# Side-chain substitutions in a minibinder against an Alcanivorax Roadblock/LAMTOR2 protein

The target was a Roadblock/LAMTOR2 domain-containing protein from unclassified Alcanivorax.

Target sequence: MFENDELVGEVRAVMRQRLQRLGAGAYACLSTAEGQLAVTTLDDQDKGARYSALSSALLGLCETFCKEAIGESSGEACFSSGKGHAVLMRIELNGQLYQLCVVSSTGNNMASVLRETRDMGSSVKRHIESGSTNTMPD

Starting binder: MDKKFLKKIIKKLKQILEVLEKYGEGDEALRRVKRLLDKLKSNDGNKIDREEIIEIFIQLIQLLIILLIEDI

The two are predicted to dock like this:
């Protein structure tokens, strides 16, 4: 699906539009459930691949812990540190499971980062699924 | 402690180790992951208690968050 350069560029633009509201230094990565990079807003694709792999492992660890600790896992995880915030969430695109990772500096509160991440996921999903065939959706 | 839970964590640790070796940053992160992996492997026979596994899990989460945020 993300082997099509035109689709990748369109999805990146959707992600970047939402990311502008989080300010300079924020980034987003969309990856497969296995942690392979699909689309990143970073110019450095190697960094995008690294962060996709790390965030996939992190969300997987969180889901494993939540299932063990409370008997149920969530498709979302939120983290804050002195340098910034990270939000990870599962997103289904055309019946396939992906992961969205958004990282932002401390200039935003966690609620804003979470809201923008959810909105970014919804925008990406609408873009991809409005073309539910292989033809142009518009 | 559940052997399936421990094996799943070990699998995730190996994945993290591969990422750190491939995209290599900081000998400290690599050393921490290797140490945690060694601790878990040496106790694969369920000799490590639940509290220790939870502590290792929390340390892993904290390490990964730092790596994700470090360039911001």
């Amino acid at each position: 699906m993300f082997e099509n350069d035109e689709l990748v560029g369109e999805v990146r633009a959707v992600m970047r539009q939402r990311l502008q509201r989080l300010g300079a230094g924020a980034y987003a990565c969309l990856s497969t459930a296995e942690g392979q990079l699909a689309v990143t807003t970073l110019d450095d694709q190697d960094k995008g691949a690294r962060y996709s792999a790390l965030s996939s492992a992190l969300l997987g660890l969180c889901e494993t812990f939540c299932k063990e600790a409370i008997g149920e896992s969530s498709g979302e995880a939120c983290f804050s540190s002195g340098k910034g915030h990270a939000v990870l969430m599962r997103i289904e695109l055309n019946g396939q499971l992906y992961q969205l990772c958004v990282v932002s500096s401390t200039g935003n509160n966690m609620a804003s980062v979470l809201r923008e991440t959810r909105d970014m996921g919804s925008s990406v999903k609408r873009h991809i699924e409005s073309g539910s065939t292989n033809t142009m959706p518009d | 402690m559940d052997k399936k839970f421990l094996k799943k964590i070990i699998k995730k640790l190996k994945q993290i180790l591969e990422v750190l070796e491939k995209y290599g940053e900081g000998d400290e992160a690599l050393r921490r992951v290797k140490r945690l992996l060694d601790k878990l492997k040496s106790n694969d026979g369920n000799k490590i208690d639940r509290e220790e596994i939870i502590e290792i899990f929390i340390q892993l989460i904290q390490l990964l968050i730092i790596l994700l945020i470090e360039d911001i």

All structures and binding outcomes here were predicted by computation, and none was measured.

## E25D, R50A and L64I

With E25D, R50A and L64I in the binder, predicted binding was essentially unchanged. Asp25 kept the salt bridge that glutamate had made to target Arg50, while the binder's own position 50 had no lasting contact before or after. Ile64, in helix 3, added target Leu54 to its contact with Leu58, but binder Asp71 lost its bridge to target Arg50. The starting design remained the current lead.

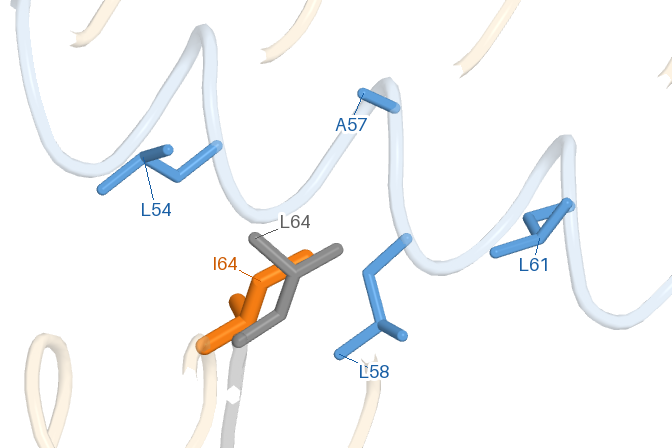
L64I beside target Leu54, Ala57, Leu58 and Leu61, with the old side chain gray, the new one orange and the target's residues blue. Throughout, dashed lines are the polar contacts of just the one model drawn; the text counts only contacts that most of the models share.

## I69L

I69L improved predicted binding. Near the end of helix 3, isoleucine had rested against target Lys83 and Gly84, whereas leucine reached Gly84 and Val103. Leucine branches farther from the backbone, which may have suited both the helix and the reach to that nonpolar valine. Binder Glu70 also replaced Asp71 as a salt-bridge partner of target Arg50. This variant became the current lead.

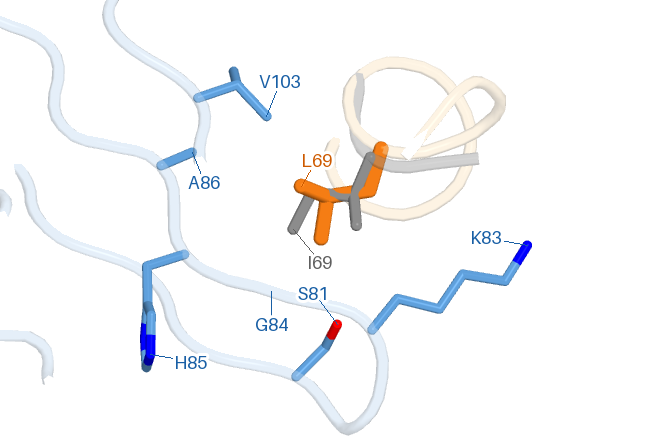
I69L with target Lys83, Gly84 and Val103.

## E18K, L67D and I72V

Predicted affinity fell sharply with E18K, L67D and I72V. Position 18 stayed off the interface, and Val72 kept the binder's terminal contacts while adding target Tyr27. Asp67 formed a salt bridge with target Arg50, which binder Glu25 released, but it also put a charge against target Leu54, where leucine had been. That mismatch was a plausible cause, though this variant did not isolate it. None was kept.

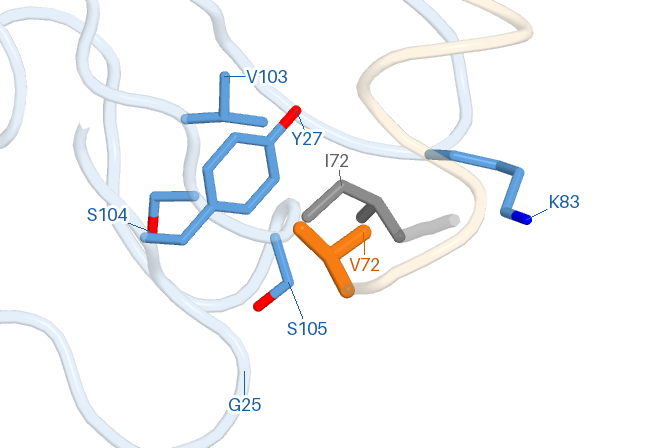
I72V with target Tyr27, Val103, Ser104 and Ser105.

## K12E and I72L

The variant carrying K12E and I72L scored below the current lead. In helix 1, Glu12 exchanged lysine's contact with target Gly60 for a hydrogen bond to Thr64. Leu72 met the same target residues as isoleucine, while binder Leu69 slipped off target Gly84. These small shifts did not clearly explain the decline, and both substitutions were dropped.

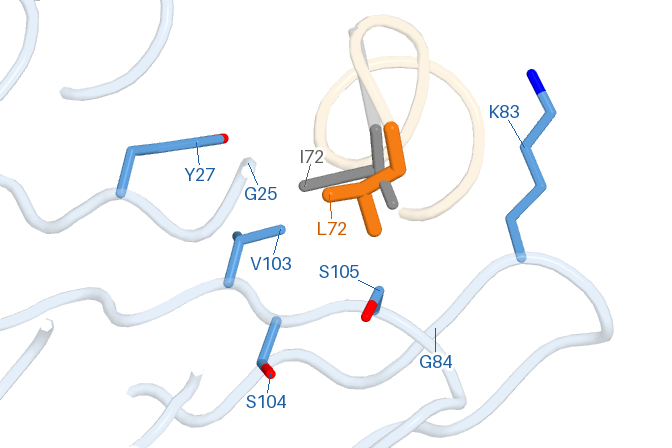
I72L with target Val103, Ser104 and Ser105.

## G45A, L64I and L67D

Together, G45A, L64I and L67D gave much weaker predicted binding. Loop residue 45 lay away from the target, and Ile64 again touched target Leu54 and Leu58. Asp67 again paired with target Arg50 while sitting against Leu54, and binder Glu70 lost its bridge to that arginine. L64I had appeared in a neutral variant, so suspicion fell mainly on L67D. The current lead stood.

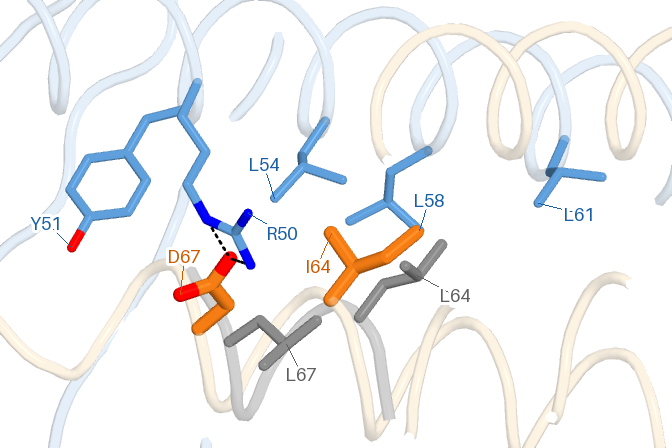
L67D and L64I with target Arg50, Tyr51, Leu54 and Leu58.

## L20I, I61R and L69V

L20I, I61R and L69V were expected to reduce affinity greatly. Binder Ile61 had nestled among target Leu58, Cys62 and Phe79. Arginine retained only Phe79 of these and hydrogen-bonded to the Ser80 backbone, probably poor compensation for bringing charge into a nonpolar patch. The shorter Val69 lost target Val103, while position 20 still only grazed target Leu54. The causes could not be separated, and the set was discarded.

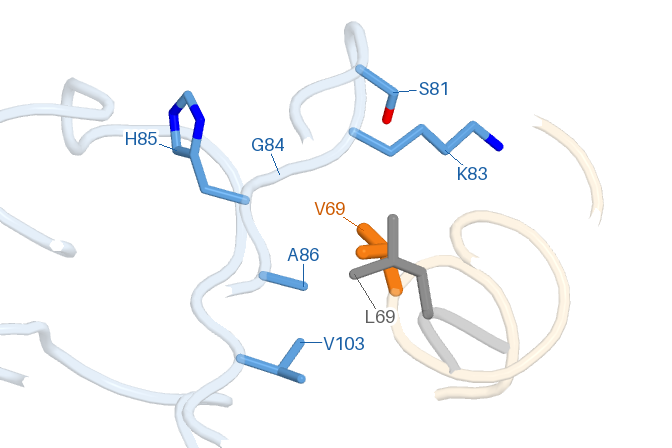
L69V with target Lys83, Gly84 and Val103.

## L64F, I65L and I72W

After L64F, I65L and I72W, predicted binding was far weaker. The original residues had met target Leu58, Phe79 and the Val103–Ser105 stretch, respectively. The variant could not be placed reliably on the target, so its contacts were unknown. Two new aromatic rings may have crowded the interface, but that was conjecture. Nothing was carried forward.

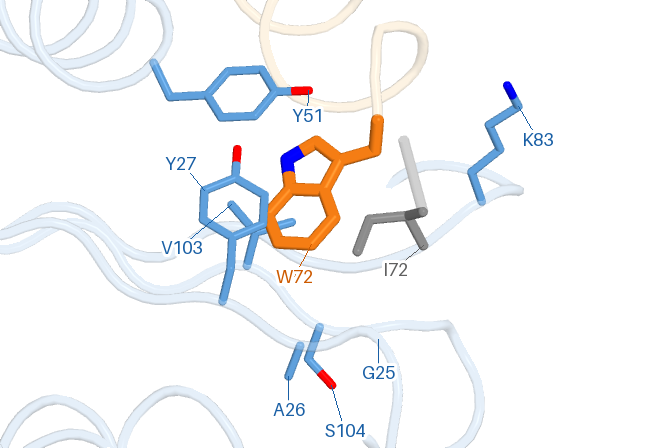
I72W, with the variant laid onto the earlier design's pose, near target Tyr27, Val103 and Ser104.

## L69I, E70K and I72D

The combination L69I, E70K and I72D scored far below the current lead. Ile69 lay along target Lys83 to Ala86 but missed Val103. Reversing the charge at position 70 removed the salt bridge to target Arg50, and Asp72 gave up the contacts of the terminal isoleucine. Each substitution thus cost an interaction and could have contributed. All were rejected.

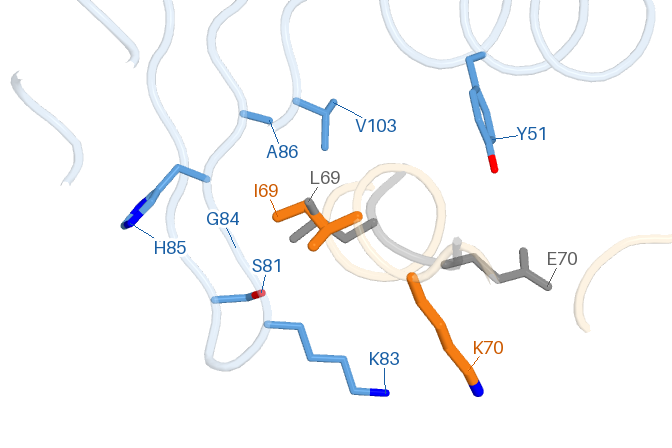
L69I and E70K with target Tyr51, Lys83, Gly84, His85 and Ala86.

## L67D

On its own, L67D strongly reduced predicted binding. Aspartate once more bridged to target Arg50, but binder Glu70 lost its bridge, and binder Leu68 drew away from target Ser55. The likely problem was a carboxylate, costly to strip of water, replacing leucine against target Leu54. This substitution alone could account for the large drops in both earlier variants containing it. Leu67 stayed.

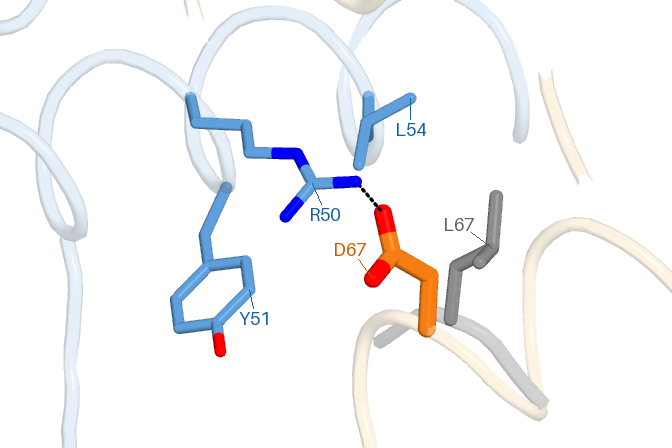
L67D with target Arg50, Tyr51 and Leu54.

## F5Y, L20I and Y23F

Predicted affinity fell with F5Y, L20I and Y23F, all in helix 1. Phe5 had leaned on target Thr64 and Glu68, whereas tyrosine only brushed Lys67 and Glu68. Ile20 lost a marginal contact with target Leu54, and Phe23 preserved tyrosine's contacts with target Ala49 and Arg50. The loosening at position 5 was the most visible change, though not a proven cause. The current lead was retained.

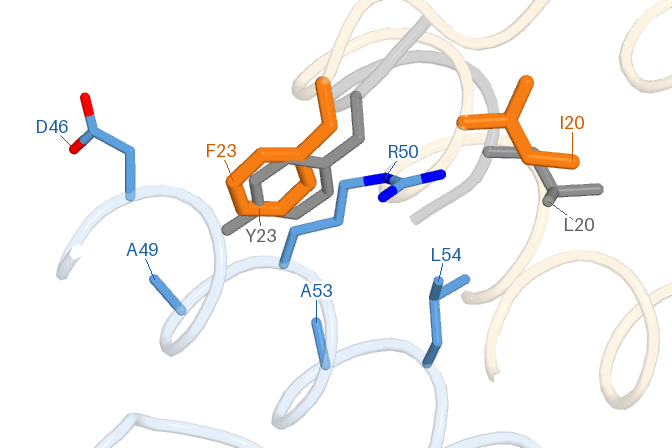
Y23F and L20I with target Ala49, Arg50 and Leu54.

## F5Y and L64F

Pairing F5Y with L64F also weakened predicted binding. Phe64 spread beyond target Leu58 to Leu54, Ala57 and Leu61, but binder residues 12, 19 and 68 each lost a contact, as though the ring had propped the surfaces apart. Tyr5 again left target Thr64, settling against Lys67. Either substitution could have been responsible, and neither was adopted.

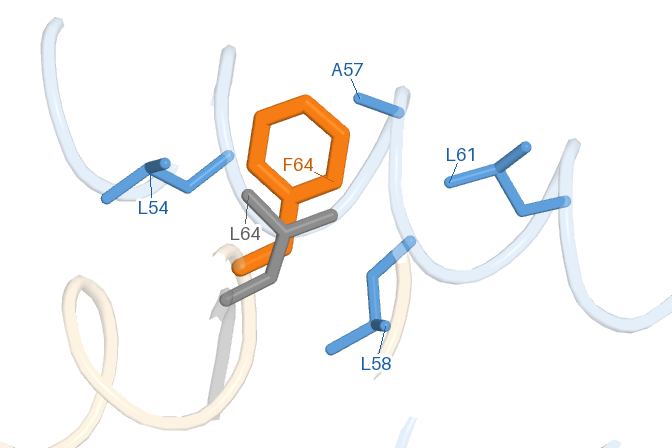
L64F with target Leu54, Ala57, Leu58 and Leu61.

## D71W

D71W lowered predicted affinity steeply. In the binder's tail, aspartate had formed a salt bridge with target Lys47 and a hydrogen bond with Tyr51. Tryptophan touched both, plus target Tyr27 and Leu42, but made neither polar interaction. A small acid apparently suited this basic region better than a broad ring, so Asp71 was kept.

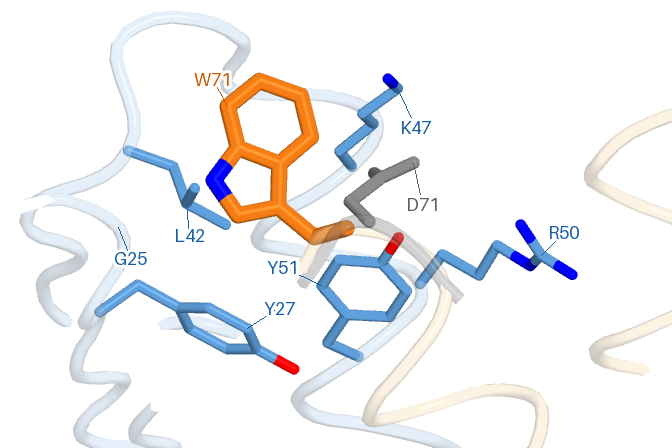
D71W with target Tyr27, Leu42, Lys47 and Tyr51.

## Y23D

Predicted binding was reduced by Y23D. Tyrosine, near the end of helix 1, had covered target Ala49 and Arg50; aspartate offered only a salt bridge to the arginine. Binder Glu25 and Glu70 already served Arg50, so another acid probably added less than the ring had provided. Tyr23 remained.

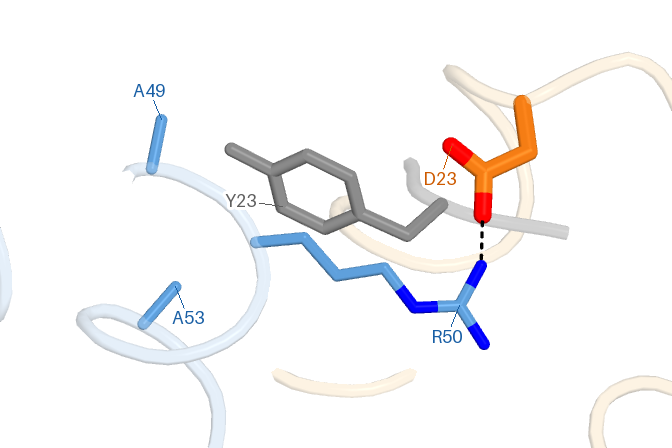
Y23D with target Ala49, Arg50 and Ala53.

## I16M and F57A

With I16M and F57A, the design scored well below the current lead, a large loss. Met16 kept target Ala57 but lost Leu61. Binder Phe57 had covered target Leu61 and Phe65, while alanine scarcely reached Leu61. Both substitutions withdrew nonpolar contact from the same patch, which likely explained the drop. Both were discarded.

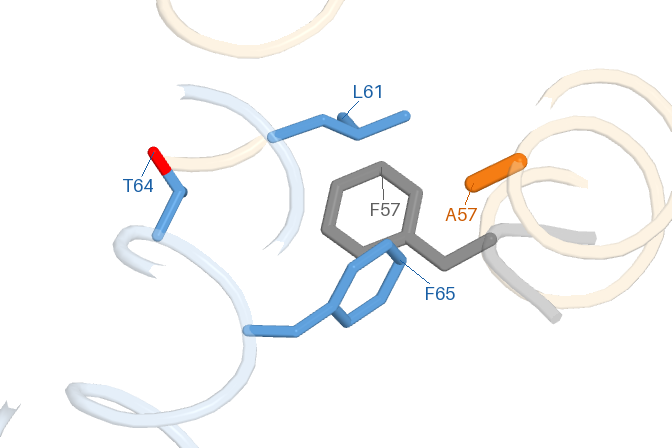
F57A with target Leu61, Thr64 and Phe65.

## K12Q, E21R and I72V

Predicted affinity rose with K12Q, E21R and I72V. Lys12 had merely rested on target Gly60. Glutamine hydrogen-bonded to that residue's backbone and to Thr64, and lay against Leu61. Its neutral amide can both donate and accept hydrogen bonds, a possible advantage over the glutamate tried earlier. Arg21 stayed off the interface, and Val72 retained only target Ser105. Gln12 was the likeliest contributor, though not isolated, and all three entered the current lead.

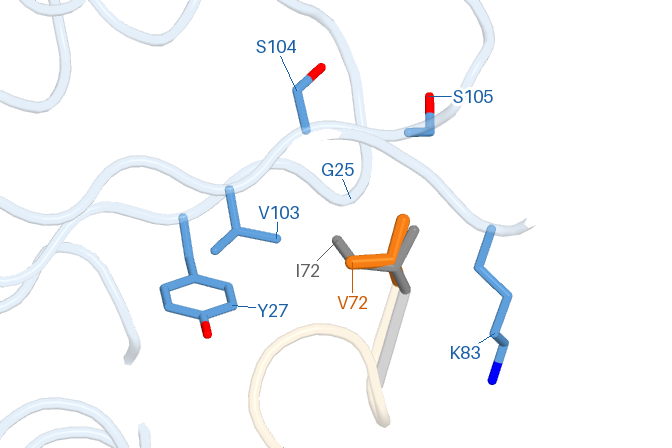
I72V with target Val103, Ser104 and Ser105.

## F57Y and L68S

F57Y and L68S made predicted binding much weaker. Tyr57 kept target Leu61 and Thr64 but lost Phe65. Binder Leu68 had fitted against target Tyr51, Leu54 and Ser55, with a backbone hydrogen bond to Tyr27; serine only skimmed Tyr51 and Leu54. Both substitutions brought a hydroxyl to largely nonpolar surroundings, and either may have been costly. Neither was kept.

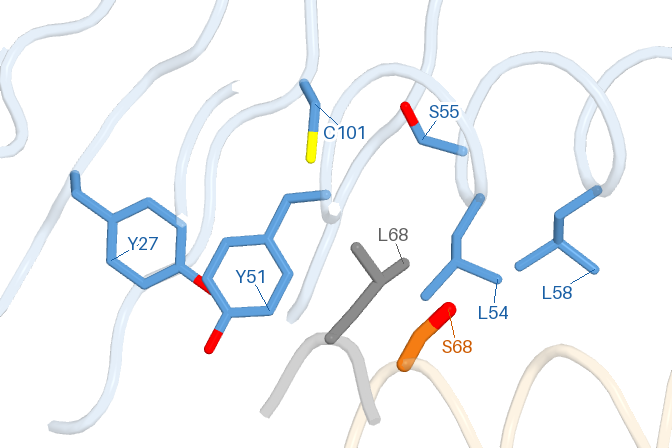
L68S with target Tyr27, Tyr51, Leu54 and Ser55.

## Q12R, F57R and V72I

A large fall in predicted affinity followed Q12R, F57R and V72I. Arg12 stayed against target Gly60 and Leu61 but lacked glutamine's hydrogen bonds. Arg57 abandoned target Leu61, Thr64 and Phe65 for a salt bridge with Glu68. Ile72 broadened the terminal contacts, evidently not enough to offset those losses. The current lead was unaltered.

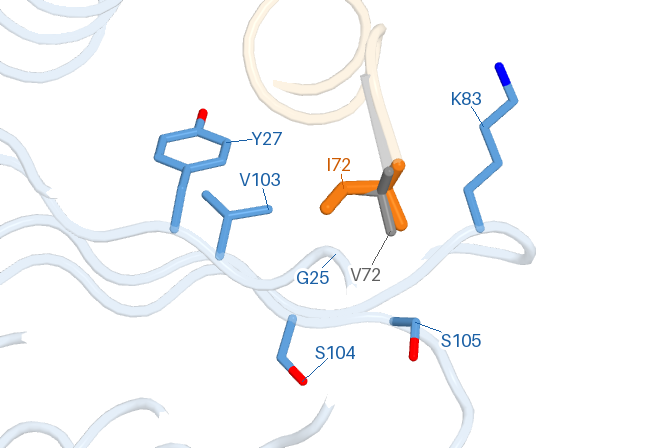
V72I with target Tyr27, Val103, Ser104 and Ser105.

## L20M and F57L

L20M and F57L were expected to enhance affinity. Met20, like leucine, only grazed target Leu54. Leu57 gave up target Leu61 and Thr64 but held Phe65, the contact that alanine, tyrosine and arginine had all lacked. Binder Ile61 gained target Leu61, and binder Arg50 reached target Glu68, so the smaller side chain may have let helix 3 settle more favorably. The pair joined the current lead with its shares of the gain unresolved.

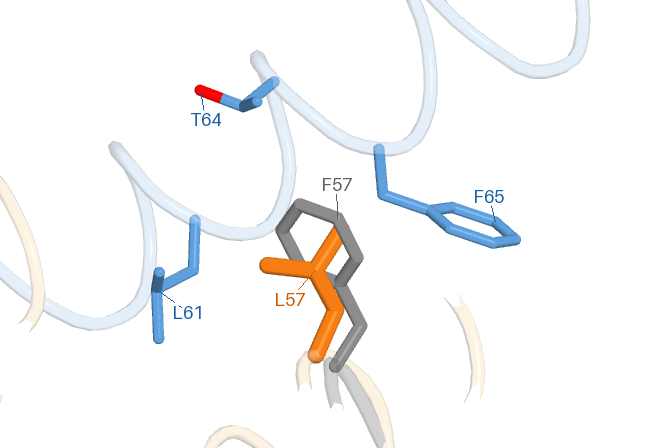
F57L with target Leu61, Thr64 and Phe65.

## I54M and I56V

The variant with I54M and I56V scored above the current lead. Binder Ile54 had touched only target Phe65, whereas the longer, flexible methionine also reached Glu68 and Ala69. Position 56 had no persistent target contact either way. Binder Leu60 and Leu64 gained target Leu61, although binder Ile61 lost target Phe79. Met54's reach was the likelier explanation, and both substitutions were kept.

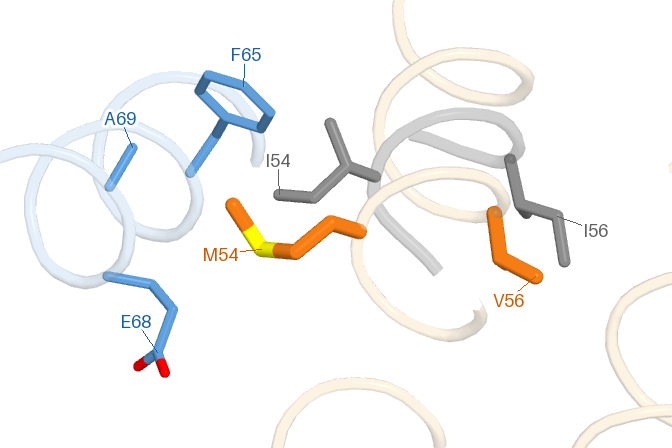
I54M and I56V with target Phe65, Glu68 and Ala69.

## The resulting design

The best design overall carried K12Q, L20M, E21R, I54M, I56V, F57L, I69L and I72V. Its predicted binding was far stronger than that of the starting binder, and its interface was modelled with confidence.

Final binder: MDKKFLKKIIKQLKQILEVMRKYGEGDEALRRVKRLLDKLKSNDGNKIDREEIMEVLIQLIQLLIILLLEDV

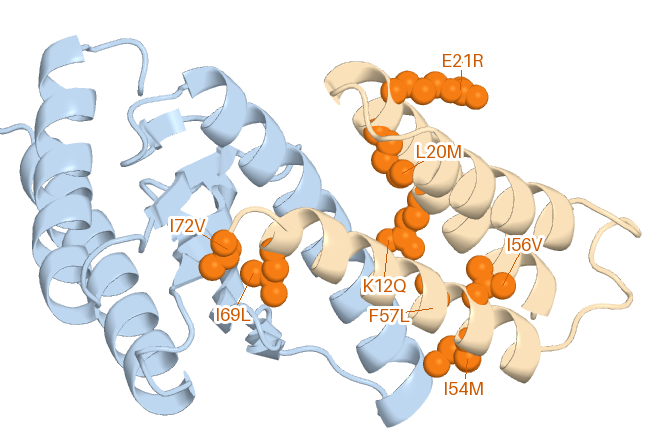
The whole final complex, with the target pale blue, the binder pale orange and side chains that differ from the start as orange spheres.

## What this target wants from a binder

The predictions favored a mostly aliphatic face on helix 3. Binder Met54, Leu57 and Ile58 gathered around target Phe65. Binder Leu60, Ile61, Leu64 and Ile65 covered target Leu58, Leu61 and Phe79, while binder Leu67 and Leu68 met target Leu54, Tyr51 and Ser55. At position 69, leucine was preferred to isoleucine.

Helix 1 supplied the second contact strip. Here the best-scoring design had aromatic rings at 5 and 23, aliphatic side chains at 16 and 19, and a neutral amide at 12 for target Gly60 and Thr64. Charge was favored at the edges, with binder Glu25, Glu70 and Asp71 around target Arg50, and binder Arg50 facing target Glu68.

The clearest predicted penalties, each shown by a single substitution, came from an acid at 67 or 23 and tryptophan at 71. Combined variants also argued, less directly, against arginine at 57 or 61, alanine at 57, serine at 68, and tyrosine at 5. In these models, a new salt bridge did not repay the loss of a well-fitted nonpolar side chain, and touching more target residues did not guarantee a better design.